# Reshaping a minibinder for an Acetobacter type III secretion protein

The target was a type III secretion protein from Acetobacter. Its binding site was a stretch of helix and loop where leucines lay among positively charged side chains.

Target sequence: MTMPAALPPTVQMIQSMHSSHLQLRLPALRRETILRLQACTRLTGKLSDLFPSETFQQPPAAQTACEALASQTSHVIMQAGYRMSALTYWRELAKHVDKHSVTLIDSALGAELRLSAIRLGAQLAGHSPSPLTSPPTSTSPTEPQVLIRTLTDFAHSCLARWHMTLRAEYRPVARLKLPATNLPQAAAGHFDPVILYVAQEITGHV

Starting minibinder, 74 residues: MSKFIEKMEQLLDAIAEGDEEKAIKLMKELLKSMDEEAREALKDFIELLTFLFGDDDEGGKILQRIIKMFKKAQ

The predicted pose of the binder on its target:
């Protein structure tokens, strides 16, 4: 069995963090330049000097899927949030069938996300027990732009809940994987099953 | 000023790629279009480049040439 070469912890963290943390510390650079610097292994050691040294302390070995999710890249984690949200709102997504609505939603969220969430949401809703619960808003958004904003806000709320429930040793690492802005209000605890489901799906952790 | 900033970022990319010829061309263009406000911006940007590339073998050599060009232009 061949193991891939391990990157140093500081390099791995810089390359996997949400680019907005680097953007805050390098405000004169455009986002595209930040992304290129972040990807450059040669420079990531220097980029780590922009942070306090304790920033890169390694958490203990992951014991749960939610902890294992924290080791993923910011992109994967943000997409996990959108998947949690899309699964929760699968019925609302399924209601928007006209070309205009589908085009807007797919442009914002991706067609694969929408279609897979509708398919899997329907399957999971029939399961007993189901990891899905009713979405937090009782009214279905009729406008696609409102649905997109609702899904996005709930994705971030799910990720805030995920972050809040982690062990203290995981919170700093997980925080760097989320946008540098203030975290929104966390989703209610009854959404923990869909959060766990997506974390297990991504990480393979039981 | 926005075109000047774009060119400074292109200079950063050229140094990161190890493309000395492109880096020198871009630096010449920056120096040619430099007014007083742009000079302060370029000075600050060279400090950023020094932070990023100062210890780098390939990029550090190019950076030293860029710094020499800047000092000569003052």
């Amino acid at each position: 069995m061949t193991m891939p070469a391990a990157l140093p912890p500081t390099v791995q963290m810089i390359q996997s963090m949400h680019s907005s943390h680097l953007q805050l510390r390098l405000p004169a650079l455009r986002r595209e330049t930040i992304l290129r610097l972040q990807a450059c292994t040669r420079l990531t050691g220097k980029l780590s000097d922009l942070f306090p040294s304790e920033t890169f302390q390694q958490p203990p070995a992951a014991q749960t899927a939610c902890e294992a999710l924290a080791s993923q890249t910011s992109h994967v984690i943000m997409q996990a949030g959108y998947r949690m949200s899309a699964l929760t709102y699968w019925r609302e997504l399924a209601k928007h069938v006209d070309k205009h609505s589908v085009t807007l939603i797919d442009s914002a969220l991706g067609a694969e996300l929408r279609l897979s969430a509708i398919r899997l949401g329907a399957q999971l809703a029939g399961h007993s027990p189901s990891p899905l619960t009713s979405p937090p808003t009782s009214t279905s958004p009729t406008e696609p732009q409102v649905l997109i904003r609702t899904l996005t806000d709930f994705a971030h709320s799910c990720l805030a809940r995920w972050h809040m429930t982690l062990r203290a040793e995981y919170r700093p690492v997980a925080r760097l994987k989320l946008p540098a802005t203030n975290l929104p209000q966390a989703a209610a605890g009854h959404f923990d099953p869909v959060i766990l489901y997506v974390a297990q799906e991504i990480t393979g952790h039981v | 000023m926005s075109k000047f900033i774009e060119k400074m970022e292109q200079l950063l990319d050229a140094i990161a790629e190890g493309d000395e010829e492109k880096a020198i061309k871009l630096m010449k263009e920056l120096l040619k279009s430099m007014d007083e406000e742009a000079r302060e911006a370029l000075k600050d940007f060279i400090e950023l480049l020094t932070f990023l590339f100062g210890d780098d073998d390939e990029g550090g050599k190019i950076l030293q040439r860029i710094i020499k060009m800047f000092k000569k232009a003052q």

On the target, L29, L37, L43 and L50 offered nonpolar surface, while R30, R36, R42 and K46 supplied the positive charge. The binder faced them with helix 1, helix 3 and the loop after helix 3. All structures and binding effects described here were predicted by computation, and none was measured in a laboratory. Each variant was built on, and compared with, the best design up to that point, called the current lead.

## Helix 3 and the adjoining loop

The first variant combined F53L and D56R. Binder F53, on helix 3, had rested against target L43, and binder D56, in the loop, had formed a salt bridge with target R42. Predicted affinity decreased. The variant could not be placed reliably on the target, so its contacts were unknown. An arginine facing R42 may have been repelled, although the smaller side chain at position 53 could also have mattered.

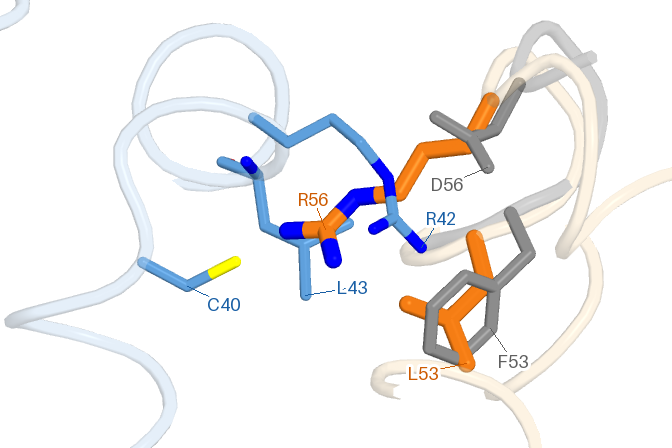
F53L and D56R, overlaid on the earlier design's pose near target C40, R42 and L43, with old side chains in gray, new ones in orange and target residues in blue. The close-ups each come from a single predicted structure, whose polar contacts are dashed; a bond that most other predictions lack is treated as absent in the text.

F51M replaced a helix 3 ring that had lain against target K46, D49 and L50. This edit was predicted to be damaging, and no dependable binding arrangement emerged. Methionine is hydrophobic too, but its flexible chain probably could not substitute for a broad, flat aromatic face.

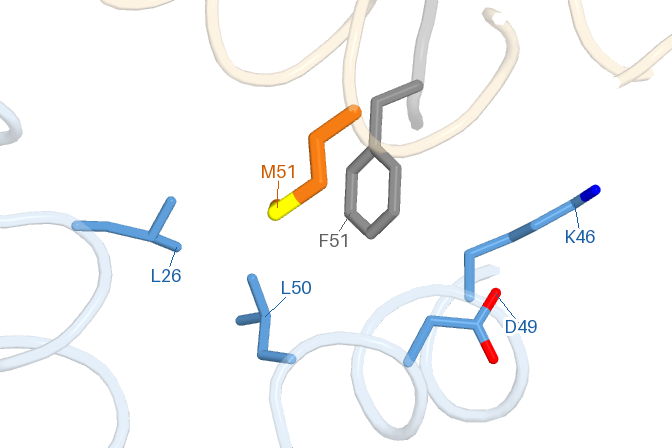
F51M beside target L26, K46, D49 and L50.

The next variant paired L12I, on helix 1, with D56N. Binder L12 had touched target T33, while D56 had paired with target R42. The edits decreased predicted affinity, leaving the starting design as the current lead. With the binding geometry uncertain, either the loss of the loop's charge or isoleucine's branching close to the helix backbone could have been responsible.

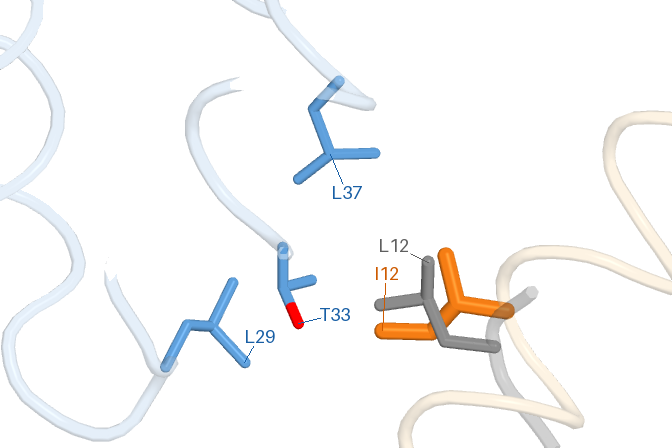
L12I near target L29, T33 and L37.

## The middle of helix 1

D13L exchanged an aspartate, salt-bridged to target R36, for a nonpolar side chain of similar shape. Predicted affinity increased greatly, and this variant became the current lead. L13 packed against target T33 and R36, while binder E17 took over the salt bridge to R36. Elsewhere, binder D55 gained packing against target K46, and binder L12 and L52 lost their contacts with target T33 and L37, respectively.

Arginine has a hydrocarbon stem as well as a charged tip. The gain likely arose because leucine added nonpolar packing while a neighboring glutamate still satisfied the charge.

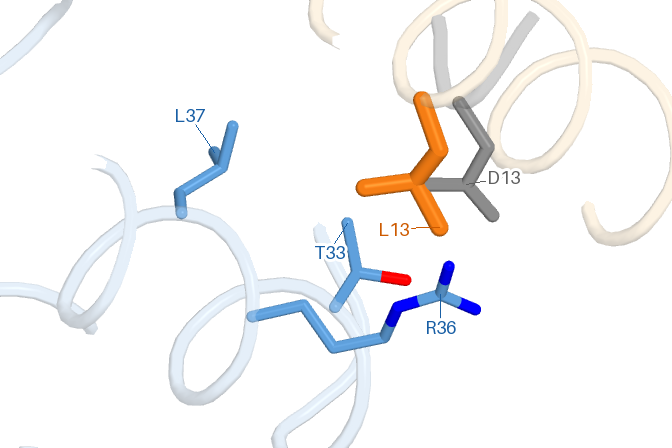
D13L with target T33, R36 and L37.

L13Y and I15V then altered that new leucine, which lay against target T33 and R36, and an isoleucine that only grazed target R42. The pair was predicted to be severely damaging and was not kept. No trustworthy model of the complex resulted. Tyrosine may have been too bulky at position 13, or valine may have weakened the binder's own helix.

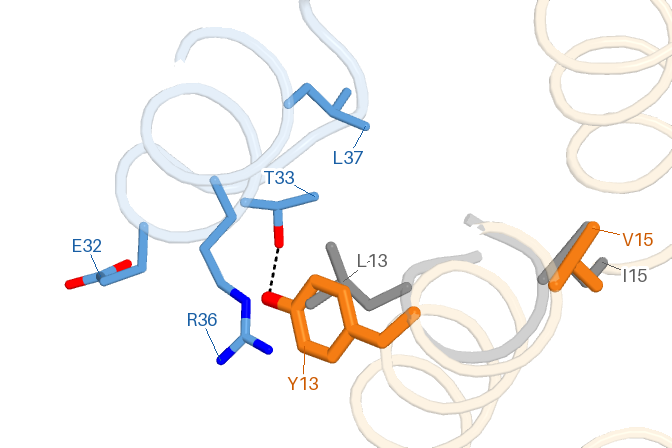
L13Y and I15V, shown with target E32, T33, R36 and L37.

## Around the target's L29 and R30 loop

E6D shortened a helix 1 glutamate that formed a salt bridge with target R30. It came with G59A, at a helix 4 glycine that had only marginal contact with target R42. Predicted affinity decreased, so the current lead stood. D6 kept the salt bridge and A59 made no consistent contact with the target, leaving no clear explanation in the contacts.

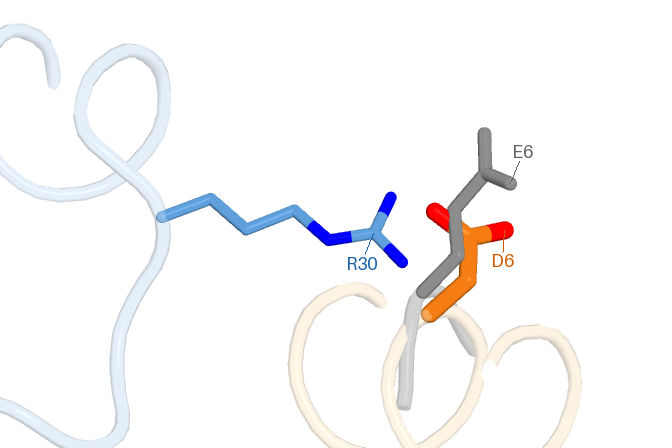
E6D next to target R30.

Another variant changed the same salt-bridging glutamate through E6I and added F45H on helix 3, where the current lead's phenylalanine rested on target L29. This combination was predicted to be advantageous, and both edits were carried forward. I6 packed against target R30, whereas H45 only brushed L29. As at position 13, nonpolar contact with an arginine may have served better than a salt bridge, but neither edit was tested alone, so neither could be given the credit.

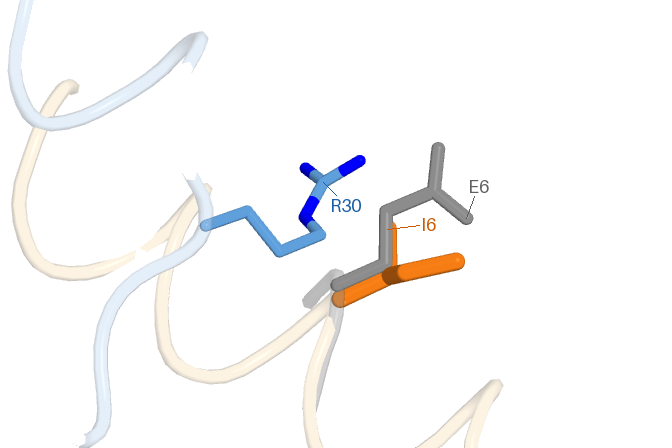
E6I next to target R30.

## The patch at target K46

F51I and D55E were made together. Binder F51 had covered target K46, D49 and L50, and binder D55 had both packed against K46 and paired with its charge. Predicted affinity decreased sharply. I51 scarcely reached K46, and E55 had no stable partner on the target. Binder I15 gained a backbone hydrogen bond to target R42, which apparently could not offset the loosened hold on K46.

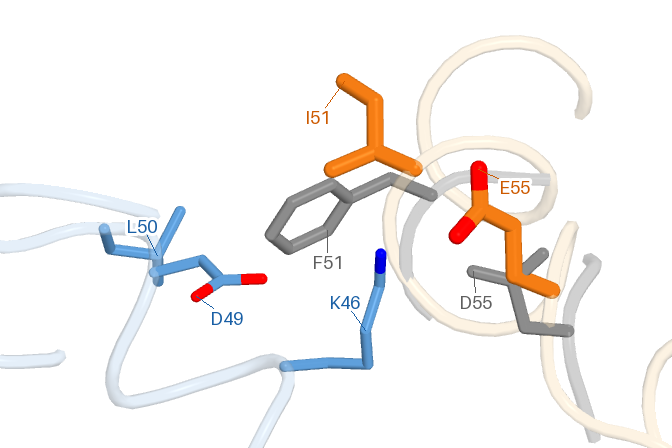
F51I and D55E facing target K46, D49 and L50.

F51I was also made alone, removing the ring from that same patch while leaving D55 in place. It too was predicted to be strongly damaging, and the current lead was unchanged. I51 made a backbone hydrogen bond to target K46, but the ring's packing was gone and D55 no longer packed against K46. The isoleucine was thus enough to cause a large loss, probably because a short, branched side chain could not span this surface.

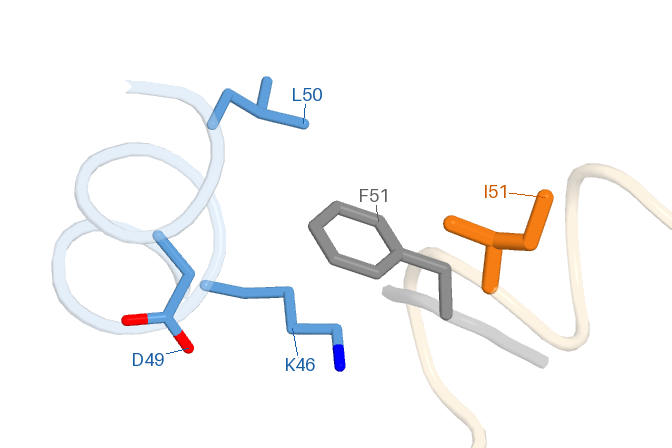
F51I facing target K46, D49 and L50.

## Side chains against target L29

E9A was combined with I15V, both on helix 1. Binder E9 had packed against target L29 and R30 and hydrogen-bonded to T33 and the R30 backbone, whereas I15 had hardly reached target R42. A large decrease in predicted affinity followed, and the variant's position on the target was unresolved. Alanine cannot make glutamate's side-chain hydrogen bonds, which made E9A a plausible cause. However, I15V had also appeared in an earlier large loss and could have contributed.

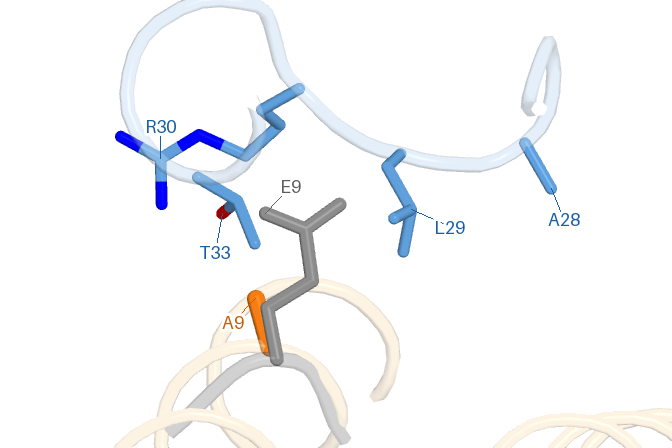
E9A among target A28, L29, R30 and T33.

In the current lead, binder L12 lay against target L29 and L37, and binder H45 made glancing contact with L29. The edits L12I and H45Y were together predicted to be highly damaging, and neither was retained. I12 kept the same partners and Y45 packed against L29, so the contacts did not account for the loss. Isoleucine's lower preference for helices was one possible factor.

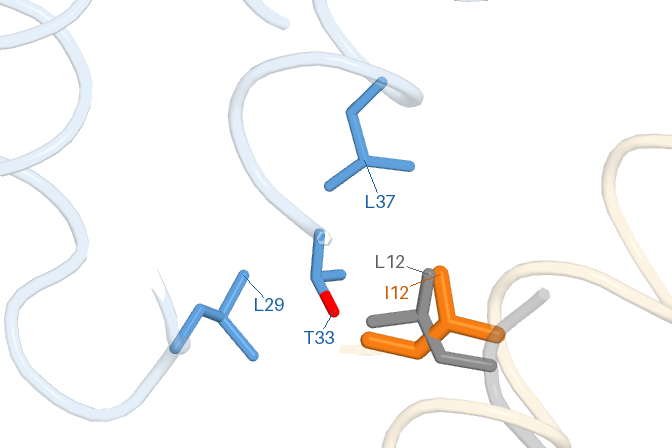
L12I with target L29, T33 and L37.

## The surface from target R36 to L50

A16M lengthened a helix 1 alanine whose contact had been a backbone hydrogen bond to target R42. Alongside it, F51Y added a hydroxyl to the ring lying on target K46, D49 and L50. Predicted affinity increased, making this variant the current lead.

M16 kept the backbone bond and reached across target R36, L37, C40 and L43. Y51 packed against target K46 and L50 and hydrogen-bonded to the K46 backbone, and binder L52 regained contact with target L37. Methionine probably filled unused nonpolar space, while tyrosine preserved an aromatic face and added a polar contact. Their contributions could not be separated.

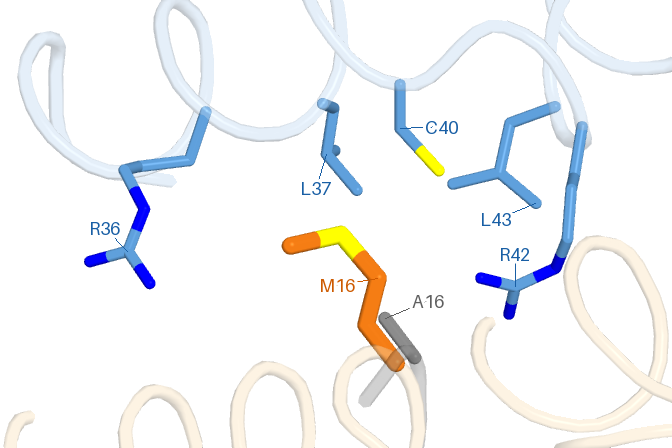
A16M amid target R36, L37, C40, R42 and L43.

M16R put a positive charge where methionine had nestled among target R36, L37, C40 and L43. The edit was predicted to be very damaging. R16 still touched C40 and L43, kept the backbone bond to R42 and added a hydrogen bond to the R36 backbone. However, both it and binder L52 lost contact with L37, and binder E17 lost its salt bridge to R36. A positive side chain was likely a poor match for a nonpolar patch flanked by arginines.

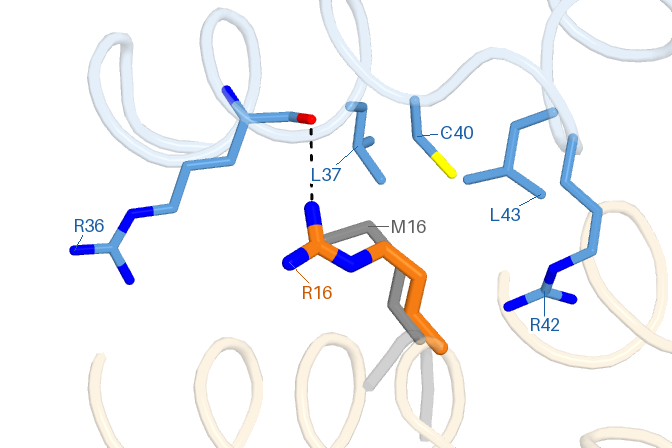
M16R amid target R36, L37, C40, R42 and L43.

M16E placed the opposite charge in the methionine's patch, accompanied by H45Y at the histidine that skimmed target L29. Predicted affinity again decreased steeply. E16 formed a salt bridge with target R42 and kept the backbone bond, but its packing shrank to C40. Y45 rested on L29, and binder L52 lost target L37. The new charge pair seemingly could not replace methionine's packing, although H45Y, also present in an earlier large loss, may have shared the blame.

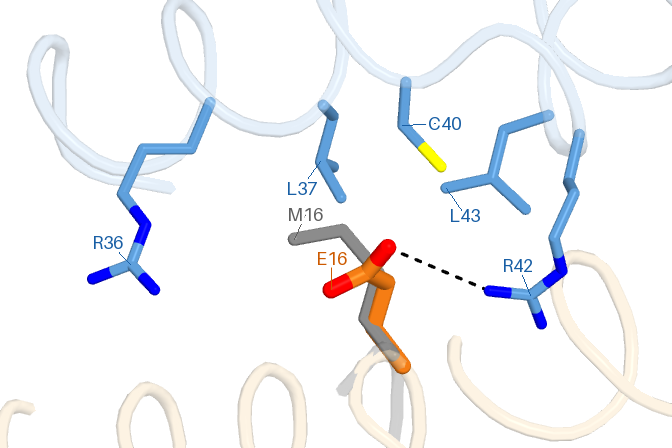
M16E amid target R36, L37, C40, R42 and L43.

L13Y and M16L changed the leucine lying against target R36 and the methionine spanning R36, L37, C40 and L43. This variant was predicted to be damaging and did not replace the current lead. Y13 packed against target T33 and R36 and hydrogen-bonded to T33. L16 retained the backbone bond to R42 but packed only against C40. Binder L12 traded target L37 for T33, and binder E9 lost its packing on target L29. Leucine may have lacked methionine's reach, or tyrosine may have shifted helix 1.

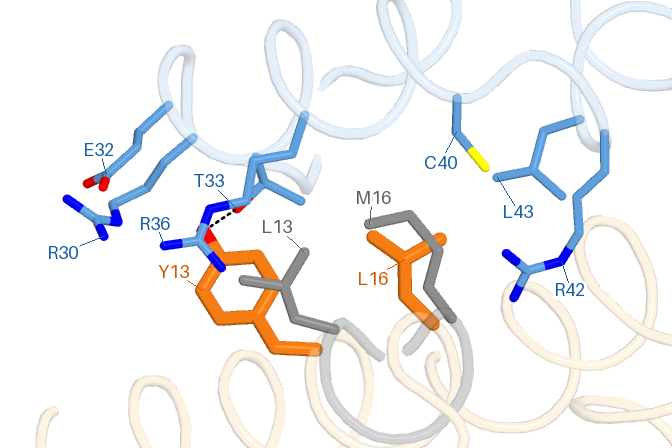
L13Y and M16L with target R30, T33, R36, C40, R42 and L43.

## What this target wants from a binder

The best design overall carried E6I, D13L, A16M, F45H and F51Y. Its predicted affinity was far higher than that of the starting design, and its interface was modelled with confidence.

Final sequence: MSKFIIKMEQLLLAIMEGDEEKAIKLMKELLKSMDEEAREALKDHIELLTYLFGDDDEGGKILQRIIKMFKKAQ

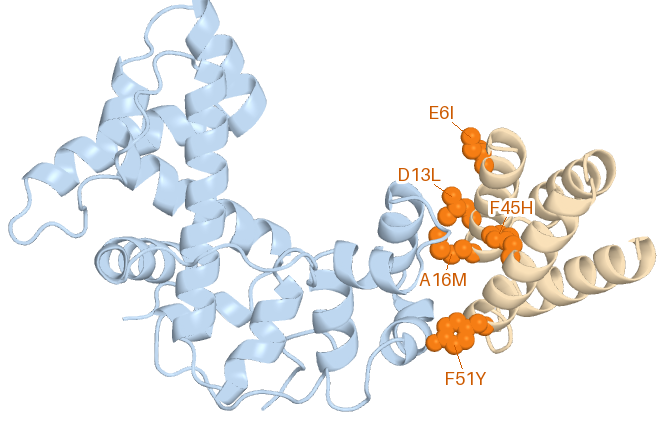
The whole final complex, with the target in pale blue, the binder in pale orange and side chains that differ from the start as orange spheres.

On binder helix 1, the predictions favored leucine at position 13 against target R36, the clearest gain from a single edit. At position 16 they favored a long, flexible, uncharged methionine reaching target L37, C40 and L43. On helix 3, they favored an aromatic ring at position 51 over target K46 and L50. I6 and H45 were favored as a pair, although neither was among the final design's main contacts.

The rest of the modelled interface combined packing with polar anchors. Binder L12, L48, L52 and F53 covered the patch formed by target L29, L37 and L43. Acidic binder residues met the positive charges: E9 with R30, E17 with R36, D55 with K46, and D56 and E58 with R42.

The predictions argued most directly against losing the ring at position 51 or placing arginine at 16. Glutamate or leucine at 16, tyrosine at 13 or 45, isoleucine at 12, valine at 15, and removal of the acid at 9 or 56 also appeared unfavorable, though each was seen only alongside another edit. Overall, the predictions favored close nonpolar packing with acidic partners nearby, and an added hydrogen bond or salt bridge did not appear to compensate when that packing was lost.